The target was a DNA-binding transcriptional regulator of the MarR family. Its binding site was a mostly helical surface where leucines, alanines and prolines lay among charged residues. The binder was a nanobody, numbered here sequentially along its chain rather than by an antibody scheme, and all mutations belong to it. Every structure and outcome described was a computed prediction, unverified by experiment.

Target sequence: MDFARAKQVNDAVRTLAMRHRAAAAQLLAPLGLHPGQEVLLLELHASGPRTQAQLAAASGCEPPTITGSVRRLEAAGLVVRRPSPTDGRATIVELSDRARSLLPALEDAWCELAARTLAAVSTDPDGLTATLAEAAEGLRPPG

Starting nanobody: QVQLVESGGGLVQPGRSLRLSCAASGYLGSYRLVAWYRQAPGKQRELVASILSDGIAMYADSVKGRFTISRDNGKNTVYLQMNSLKPEDTAVYYCNVGAGRYWGQGTQVTVSS

Here is the predicted structure of the unmutated complex.
């Protein structure tokens, strides 16, 4: 692959990622959320209470990054932290009642983001989703 | 499908109040989140306030303490009470439902001496 074709591919991925994040920010703002916070809330909704280490693993975040994110969510009243009953050094994170009441609106925003992402695509949306997932899997770090 | 019509805008002096209304053509209770946005000339549309179906509200920092959002699902109407108005509140105000999908035509608010 020559440089011109490589630039086209890499520019397309970068532009999509940047614009997707901007659209996410717009849709999350009326919920009082910033991009990235929805990932943690949706993970807790799907999986129930988790240690911060489990959240980091599930979301792909490093432990210091996840600690900061959880602290901000706790300050916003969206999660609560409690000591693990089986490991006194671990912290369990779970959704607050406020976050549980917010989740249906967050799911609406997530669905709207997907609809906006696909609205200008003239090709098969399921084909695009599968292609993006395949590309992302190919970029998984070794190990 | 829903249609939204804003009303209650106008020209007012600084420090005065206005109450905006947004009438929905369908059942407003079908929408978990209702929001007011505003757009000043030459600026991007910005969030002002939002309210969830359970009544929990959120406000932009620039309006917190001065503006109050409320909704009346029985009357299919959402309100924005705007107190202590400032010249920087001058904008077209839009209501929104459906996570950014449905917008009204807007109502002009002008705050000037």
């Amino acid at each position: 692959m020559d440089f011109a074709r490589a630039k086209q591919v890499n520019d397309a991925v970068r532009t999509l990622a940047m614009r997707h994040r901007a659209a996410a920010a717009q849709l999350l703002a009326p919920l009082g959320l910033h991009p990235g916070q929805e990932v943690l809330l949706l993970e807790l909704h799907a999986s129930g209470p988790r240690t911060q280490a489990q959240l980091a693993a599930a979301s792909g975040c490093e432990p210091p990054t996840i600690t900061g994110s959880v602290r901000r969510l706790e300050a916003a009243g969206l999660v609560v932290r409690r000591p693990s009953p089986t490991d006194g050094r671990a912290t369990i994170v779970e959704l607050s009642d406020r976050a549980r009441s917010l989740l249906p609106a967050l799911e609406d925003a997530w669905c709207e983001l997907a609809a906006r992402t696909l609205a200008a695509v003239s090709t098969d949306p399921d084909g695009l989703t599968a292609t993006l997932a395949e590309a992302a899997e190919g970029l998984r770090p070794p190990g | 499908q829903v249609q939204l019509v804003e009303s209650g805008g106008g020209l007012v002096q600084p420090g005065r109040s206005l109450r905006l209304s947004c009438a929905a053509s369908g059942y407003l209770g079908s929408y978990r989140l209702v929001a007011w946005y505003r757009q000043a000339p030459g600026k991007q549309r910005e969030l002002v306030a939002s309210i969830l179906s359970d009544g929990i509200a959120m406000y932009a920092d620039s309006v917190k303490g001065r503006f109050t959002i409320s909704r009346d699902n029985g009357k299919n109407t959402v309100y924005l009470q705007m107190n202590s108005l400032k010249p920087e509140d001058t904008a077209v105000y839009y209501c929104n439902v459906g996570a950014g999908r449905y917008w009204g035509q807007g109502t002009q608010v002008t705050v000037s001496s």

## Step 1: L33G/D54N/G100K

In the starting design, the first lead, L33 of CDR1 rested against target P30 and L31. D54 of CDR2 hydrogen-bonded to target S101, and G100 of CDR3 grazed target R116. Variant L33G/D54N/G100K was predicted to be a compromised binder and was set aside. It had no reliable pose, but glycine plausibly left a gap in the hydrophobic contact, and lysine may have been repelled by R116.

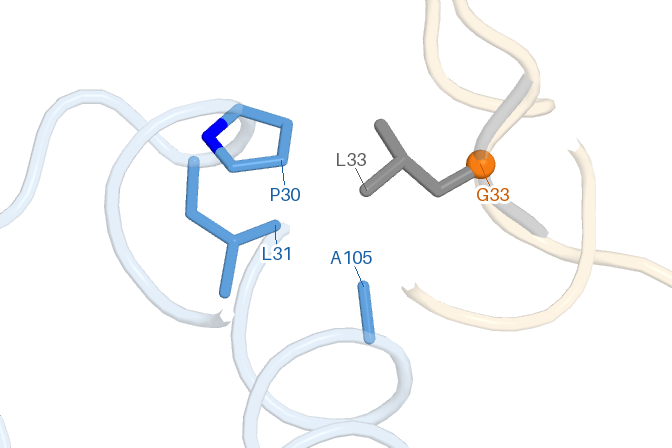
L33G overlaid on the lead's pose near target P30, L31 and A105, with the old side chain gray, the new one orange and target residues blue. In every panel, a dashed line is a polar contact in that particular model; the text follows the consensus of the predictions, so the two can differ.

## Step 2: L52V/D54Y/G100N

CDR2 residue L52 lay against target L102, while D54 and G100 met target S101 and R116. L52V/D54Y/G100N yielded a binder expected to grip less firmly than the current lead, which was kept. No convincing complex emerged. Tyrosine may have been too bulky for the aspartate's place, though any of the three mutations could have contributed.

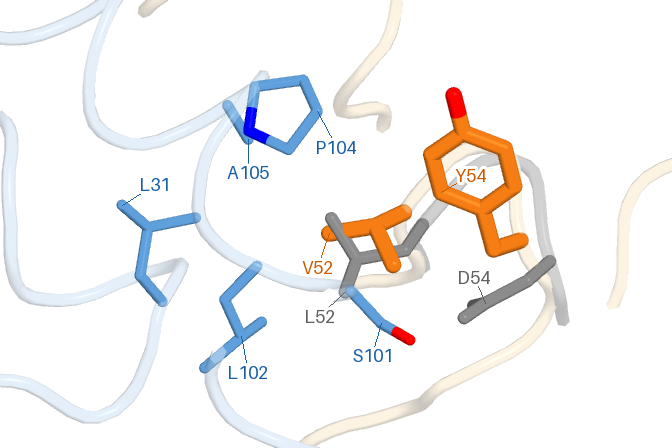
L52V and D54Y near target S101, L102 and P104.

## Step 3: I56Q/G100W

I56 of CDR2 only brushed target R98 and S101, as G100 did target R116. Predicted affinity after I56Q/G100W was about unchanged, and the lead stayed. Q56 hydrogen-bonded to both its neighbours and leaned on R98, while W100 reached target Q26, L27 and R116. The added contacts brought no clear gain, perhaps because exposed polar groups merely traded water for a protein partner.

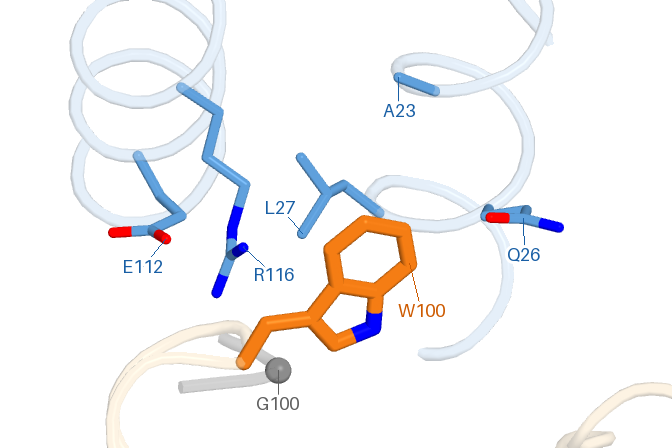
G100W near target Q26, L27 and R116.

## Step 4: R32K/I56W

R32 of CDR1 lay against target P104 and A105 and formed a salt bridge with target D108, while I56 still made only glancing contact. Introduced together, R32K/I56W were a predicted improvement for binding and gave the new lead. K32 kept the arginine's contacts and also packed against D108. W56 settled against target R98, although D54 lost its hydrogen bond to target S101. The broad indole ring may have covered the arginine better than isoleucine had, but the credit could not be divided between the mutations.

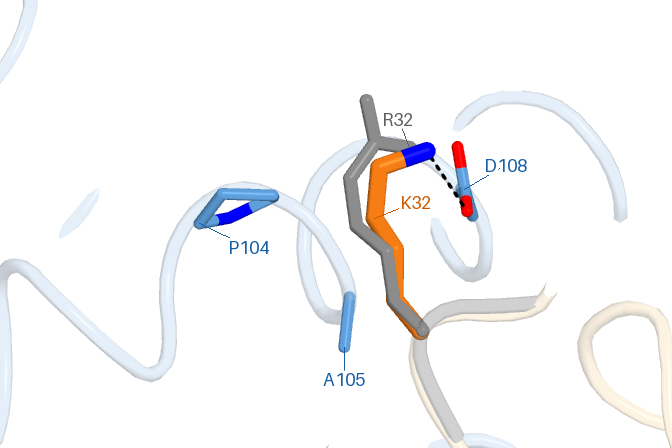
R32K beside target P104, A105 and D108.

## Step 5: A57T/M58I/A99F

In CDR2, A57 had no lasting contact and M58 touched target P30. In CDR3, A99 touched target D108. Against the current lead, A57T/M58I/A99F was predicted to bind far more tightly, and it took over.

T57 stayed clear of the target, and I58 moved onto target L31 and G32. F99 contacted target L27, P30, L31, A105, D108 and A109, and its backbone hydrogen-bonded to target R116. Burying an aromatic ring in this largely nonpolar patch between helices was the likeliest source of the gain, although A99F was never tested alone.

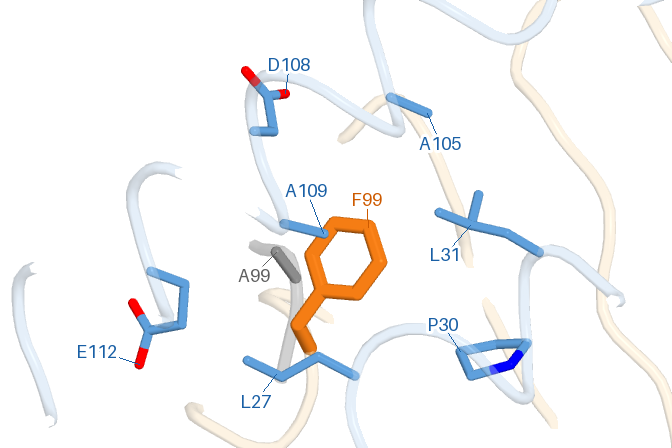
A99F among target L27, P30, L31, A105, D108 and A109.

## Step 6: S50K/I58V/G100S

S50 of CDR2 sat against target P30 and hydrogen-bonded to its backbone. I58 covered target L31 and G32, and G100 skimmed target R116. S50K/I58V/G100S was predicted to be strongly unfavorable for binding and was dropped. No dependable pose was found. A long, charged lysine probably fitted badly where serine had approached the backbone so closely, and valine offered less packing surface than isoleucine.

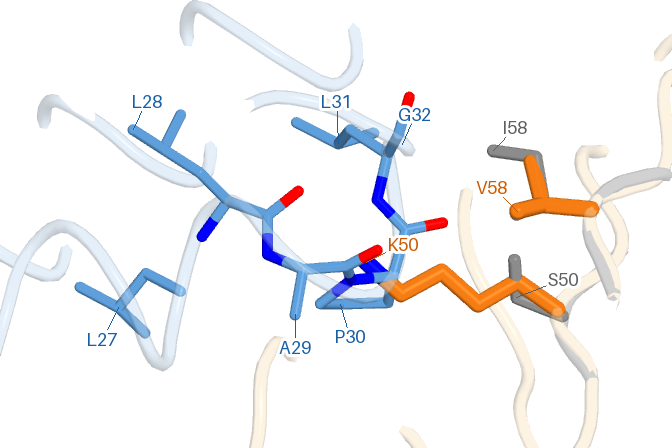
S50K and I58V overlaid on the lead's pose near target P30, L31 and G32.

## Step 7: K32M/L52S/R101M

Binder K32 and CDR3 residue R101 formed salt bridges with target D108 and E112 respectively, and L52 touched target L102. Variant K32M/L52S/R101M behaved as a severely compromised binder in the prediction, so the lead stood. Its placement was uncertain, but the two methionines would have left both target carboxylates without their polar partners, a plausible cost.

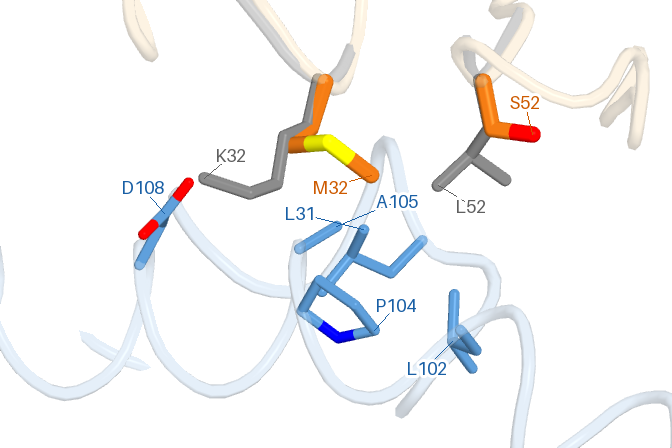
K32M and L52S near target L102, P104, A105 and D108.

## Step 8: S50K/G98F

S50 held the backbone of target P30, and G98 of CDR3 just reached target E112. S50K/G98F yielded a binder expected to grip far less firmly, and it was discarded. There was no trustworthy complex to inspect. The recurrence of S50K cast suspicion on the lysine, though replacing glycine might also have distorted CDR3.

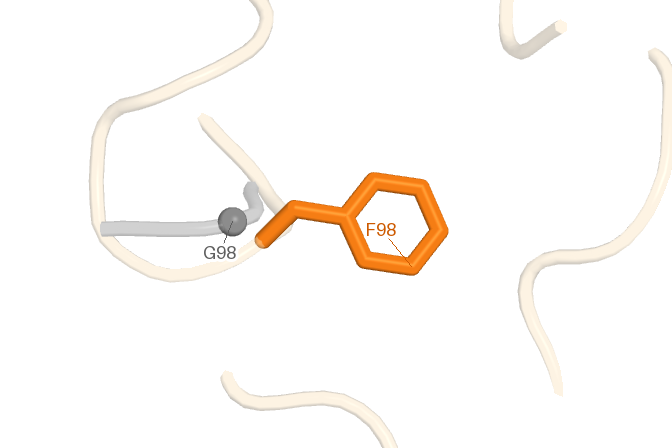
G98F overlaid on the lead's pose, with no target residue close enough to be drawn.

## Step 9: S50M/D54S/G100W

S50 bonded to target P30, D54 had regained its hydrogen bond to target S101, and G100 lay at the edge of target R116. Predicted affinity after S50M/D54S/G100W was greatly reduced, and the lead was retained. The variant found no clear pose. Since G100W had been tolerated in step 3, the CDR2 mutations were the likelier cause, especially the bulky methionine, which lacked serine's hydroxyl.

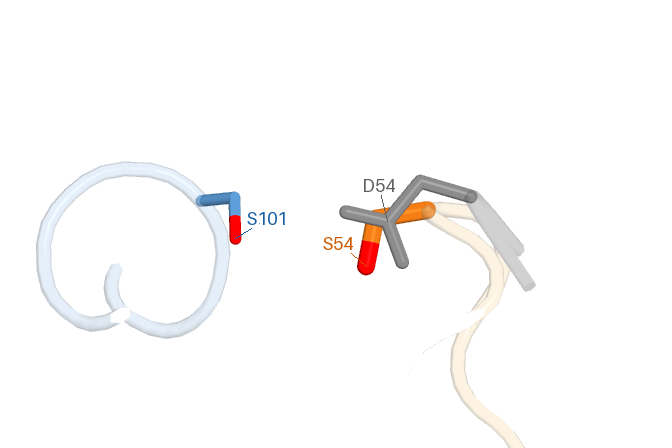
D54S overlaid on the lead's pose beside target S101.

## Step 10: S50D/G100P

The same S50 and G100 faced target P30 and R116. Introduced into the current lead, S50D/G100P was a large predicted setback and went no further. Without a settled pose, the reasons were conjectural. A charged aspartate could not donate a hydrogen bond to the P30 carbonyl, and proline may have constrained CDR3 awkwardly.

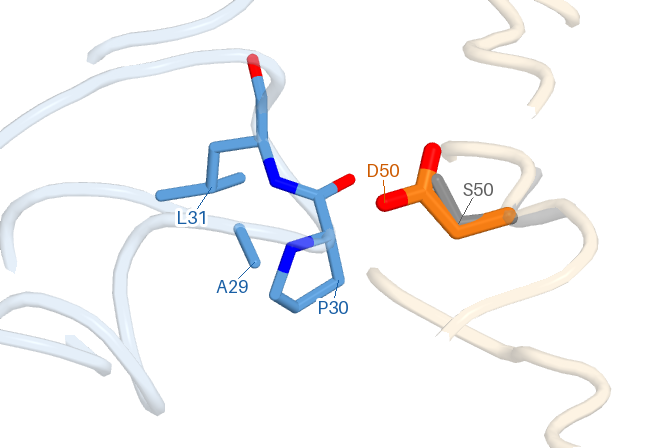
S50D overlaid on the lead's pose near target A29, P30 and L31.

## Step 11: G29S/K32S/L52G

G29 of CDR1 made no steady contact. K32 lay on target P104 and A105 and paired with D108, and L52 touched target L102. Compared with the current lead, G29S/K32S/L52G was predicted to bind more tightly and replaced it.

Neither S29 nor G52 engaged the target steadily. S32 kept contact with A105 and hydrogen-bonded to D108, so a positive charge appeared dispensable there. W56 left target R98, packed against target S101 and A105, and hydrogen-bonded to the S101 backbone. Removing the leucine may have made room for the tryptophan. The earlier variants carrying L52V and L52S had differed in other mutations, so they did not test this idea cleanly.

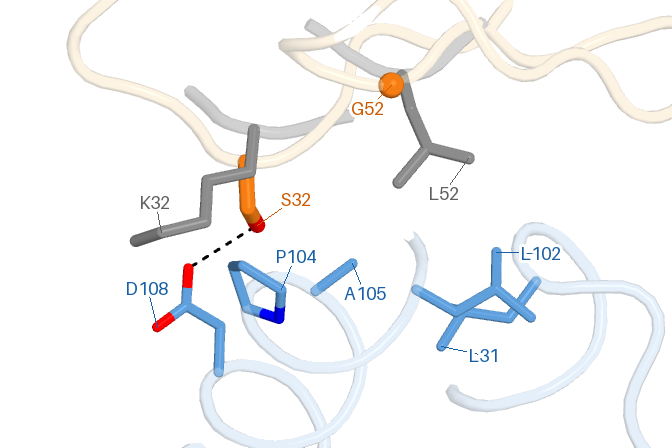
K32S and L52G near target L102, A105 and D108.

## Step 12: L33W/S50L/W56R

L33 covered target P30 and L31, S50 bonded to P30, and W56 lay across target S101, L102 and A105. L33W/S50L/W56R was predicted to be highly unfavorable for binding, and the lead held. No credible pose resulted. Two enlarged side chains probably crowded P30, while arginine gave up the indole's packing and brought positive charge near target R98.

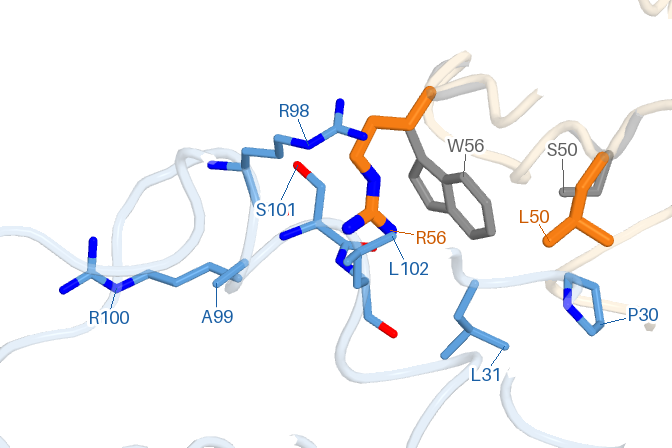
W56R and S50L overlaid on the lead's pose near target P30, R98, S101 and L102.

## Step 13: S32G/S50A/D54R

S32 and S50 hydrogen-bonded to target D108 and P30 respectively, while D54 now only grazed target S101. Variant S32G/S50A/D54R was modelled as a badly compromised binder and was not kept. Its binding mode was unresolved. Alanine could hardly have caused crowding, so the loss of two hydroxyls, or the charge reversal at position 54, was the more plausible explanation.

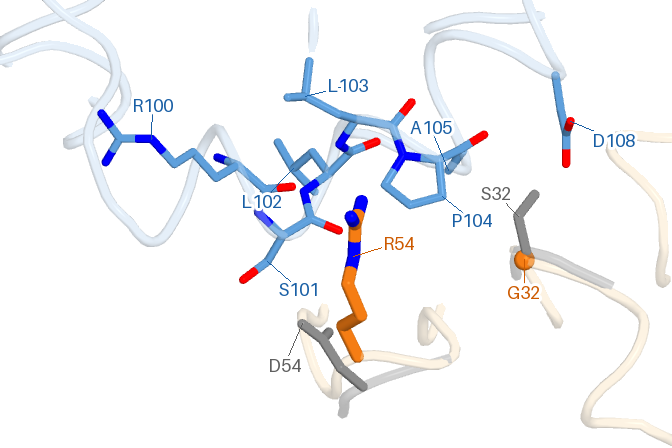
D54R and S32G overlaid on the lead's pose near target R100, S101, A105 and D108.

## Step 14: S32D/S50I/R101W

The two serines bonded to target D108 and P30, and binder R101 packed and ion-paired with target E112. S32D/S50I/R101W yielded a binder predicted to hold the target far less firmly, leaving the lead in place. It could not be positioned reliably. Aspartate probably repelled D108, and the other mutations removed the groups needed for a hydrogen bond and a salt bridge.

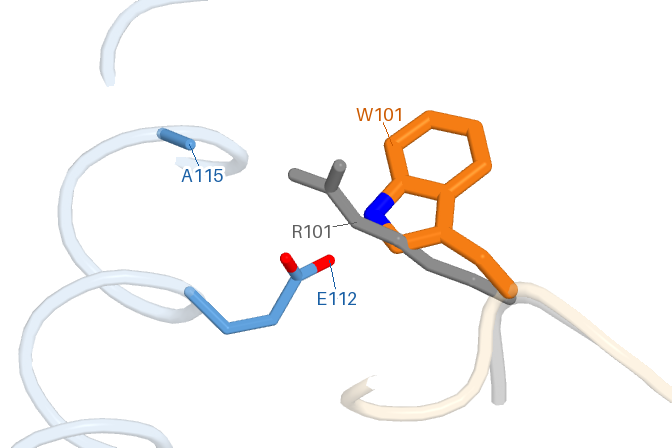
R101W overlaid on the lead's pose near target E112 and A115.

## Step 15: L33I/I58V/F99K

L33 and I58 shared target L31, while F99 spanned target L27, L31, A105, D108, A109 and E112. Predicted affinity after L33I/I58V/F99K was sharply reduced, and the variant was rejected. No firm pose supported an explanation, but lysine would have put a charge into a largely nonpolar patch, apparently a poor trade despite the nearby acids. The two subtler mutations may also have loosened packing.

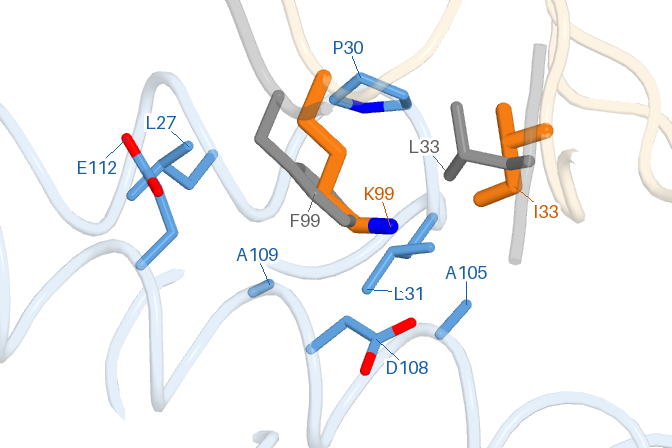
F99K and L33I among target L27, P30, L31, A105 and A109.

## What the target favored

The best design came from step 11 and carried G29S/R32S/L52G/I56W/A57T/M58I/A99F relative to the start. It had a confidently modelled interface and was predicted to bind far better than the starting nanobody.

Final nanobody: QVQLVESGGGLVQPGRSLRLSCAASGYLSSYSLVAWYRQAPGKQRELVASIGSDGWTIYADSVKGRFTISRDNGKNTVYLQMNSLKPEDTAVYYCNVGFGRYWGQGTQVTVSS

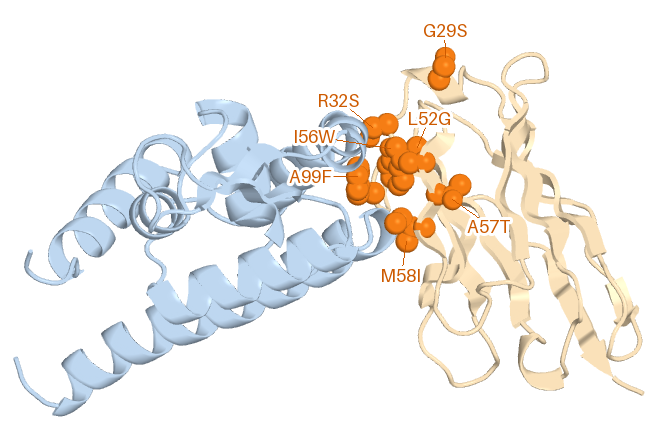
The whole final complex, with the target pale blue, the binder pale orange and side chains that differ from the start as orange spheres.

The predictions favored a hydrophobic core. Binder F99 supplied an aromatic ring between target L27, L31, A105 and A109, and W56 laid another against target S101, L102 and A105, apparently helped by glycine at binder position 52. The aliphatic L33, I58 and framework L47 covered the target stretch from A29 to G32.

Around this core, the predictions favored well-matched polar partners: binder S50 for the backbone of target P30, serine or lysine at position 32 for target D108, and binder R101 for target E112. Every variant that replaced S50 was predicted to bind far worse, although each carried other mutations too. With the same caveat, the predictions argued against charges in place of the two aromatic rings, an acid facing D108, and replacing L33, D54 or R101.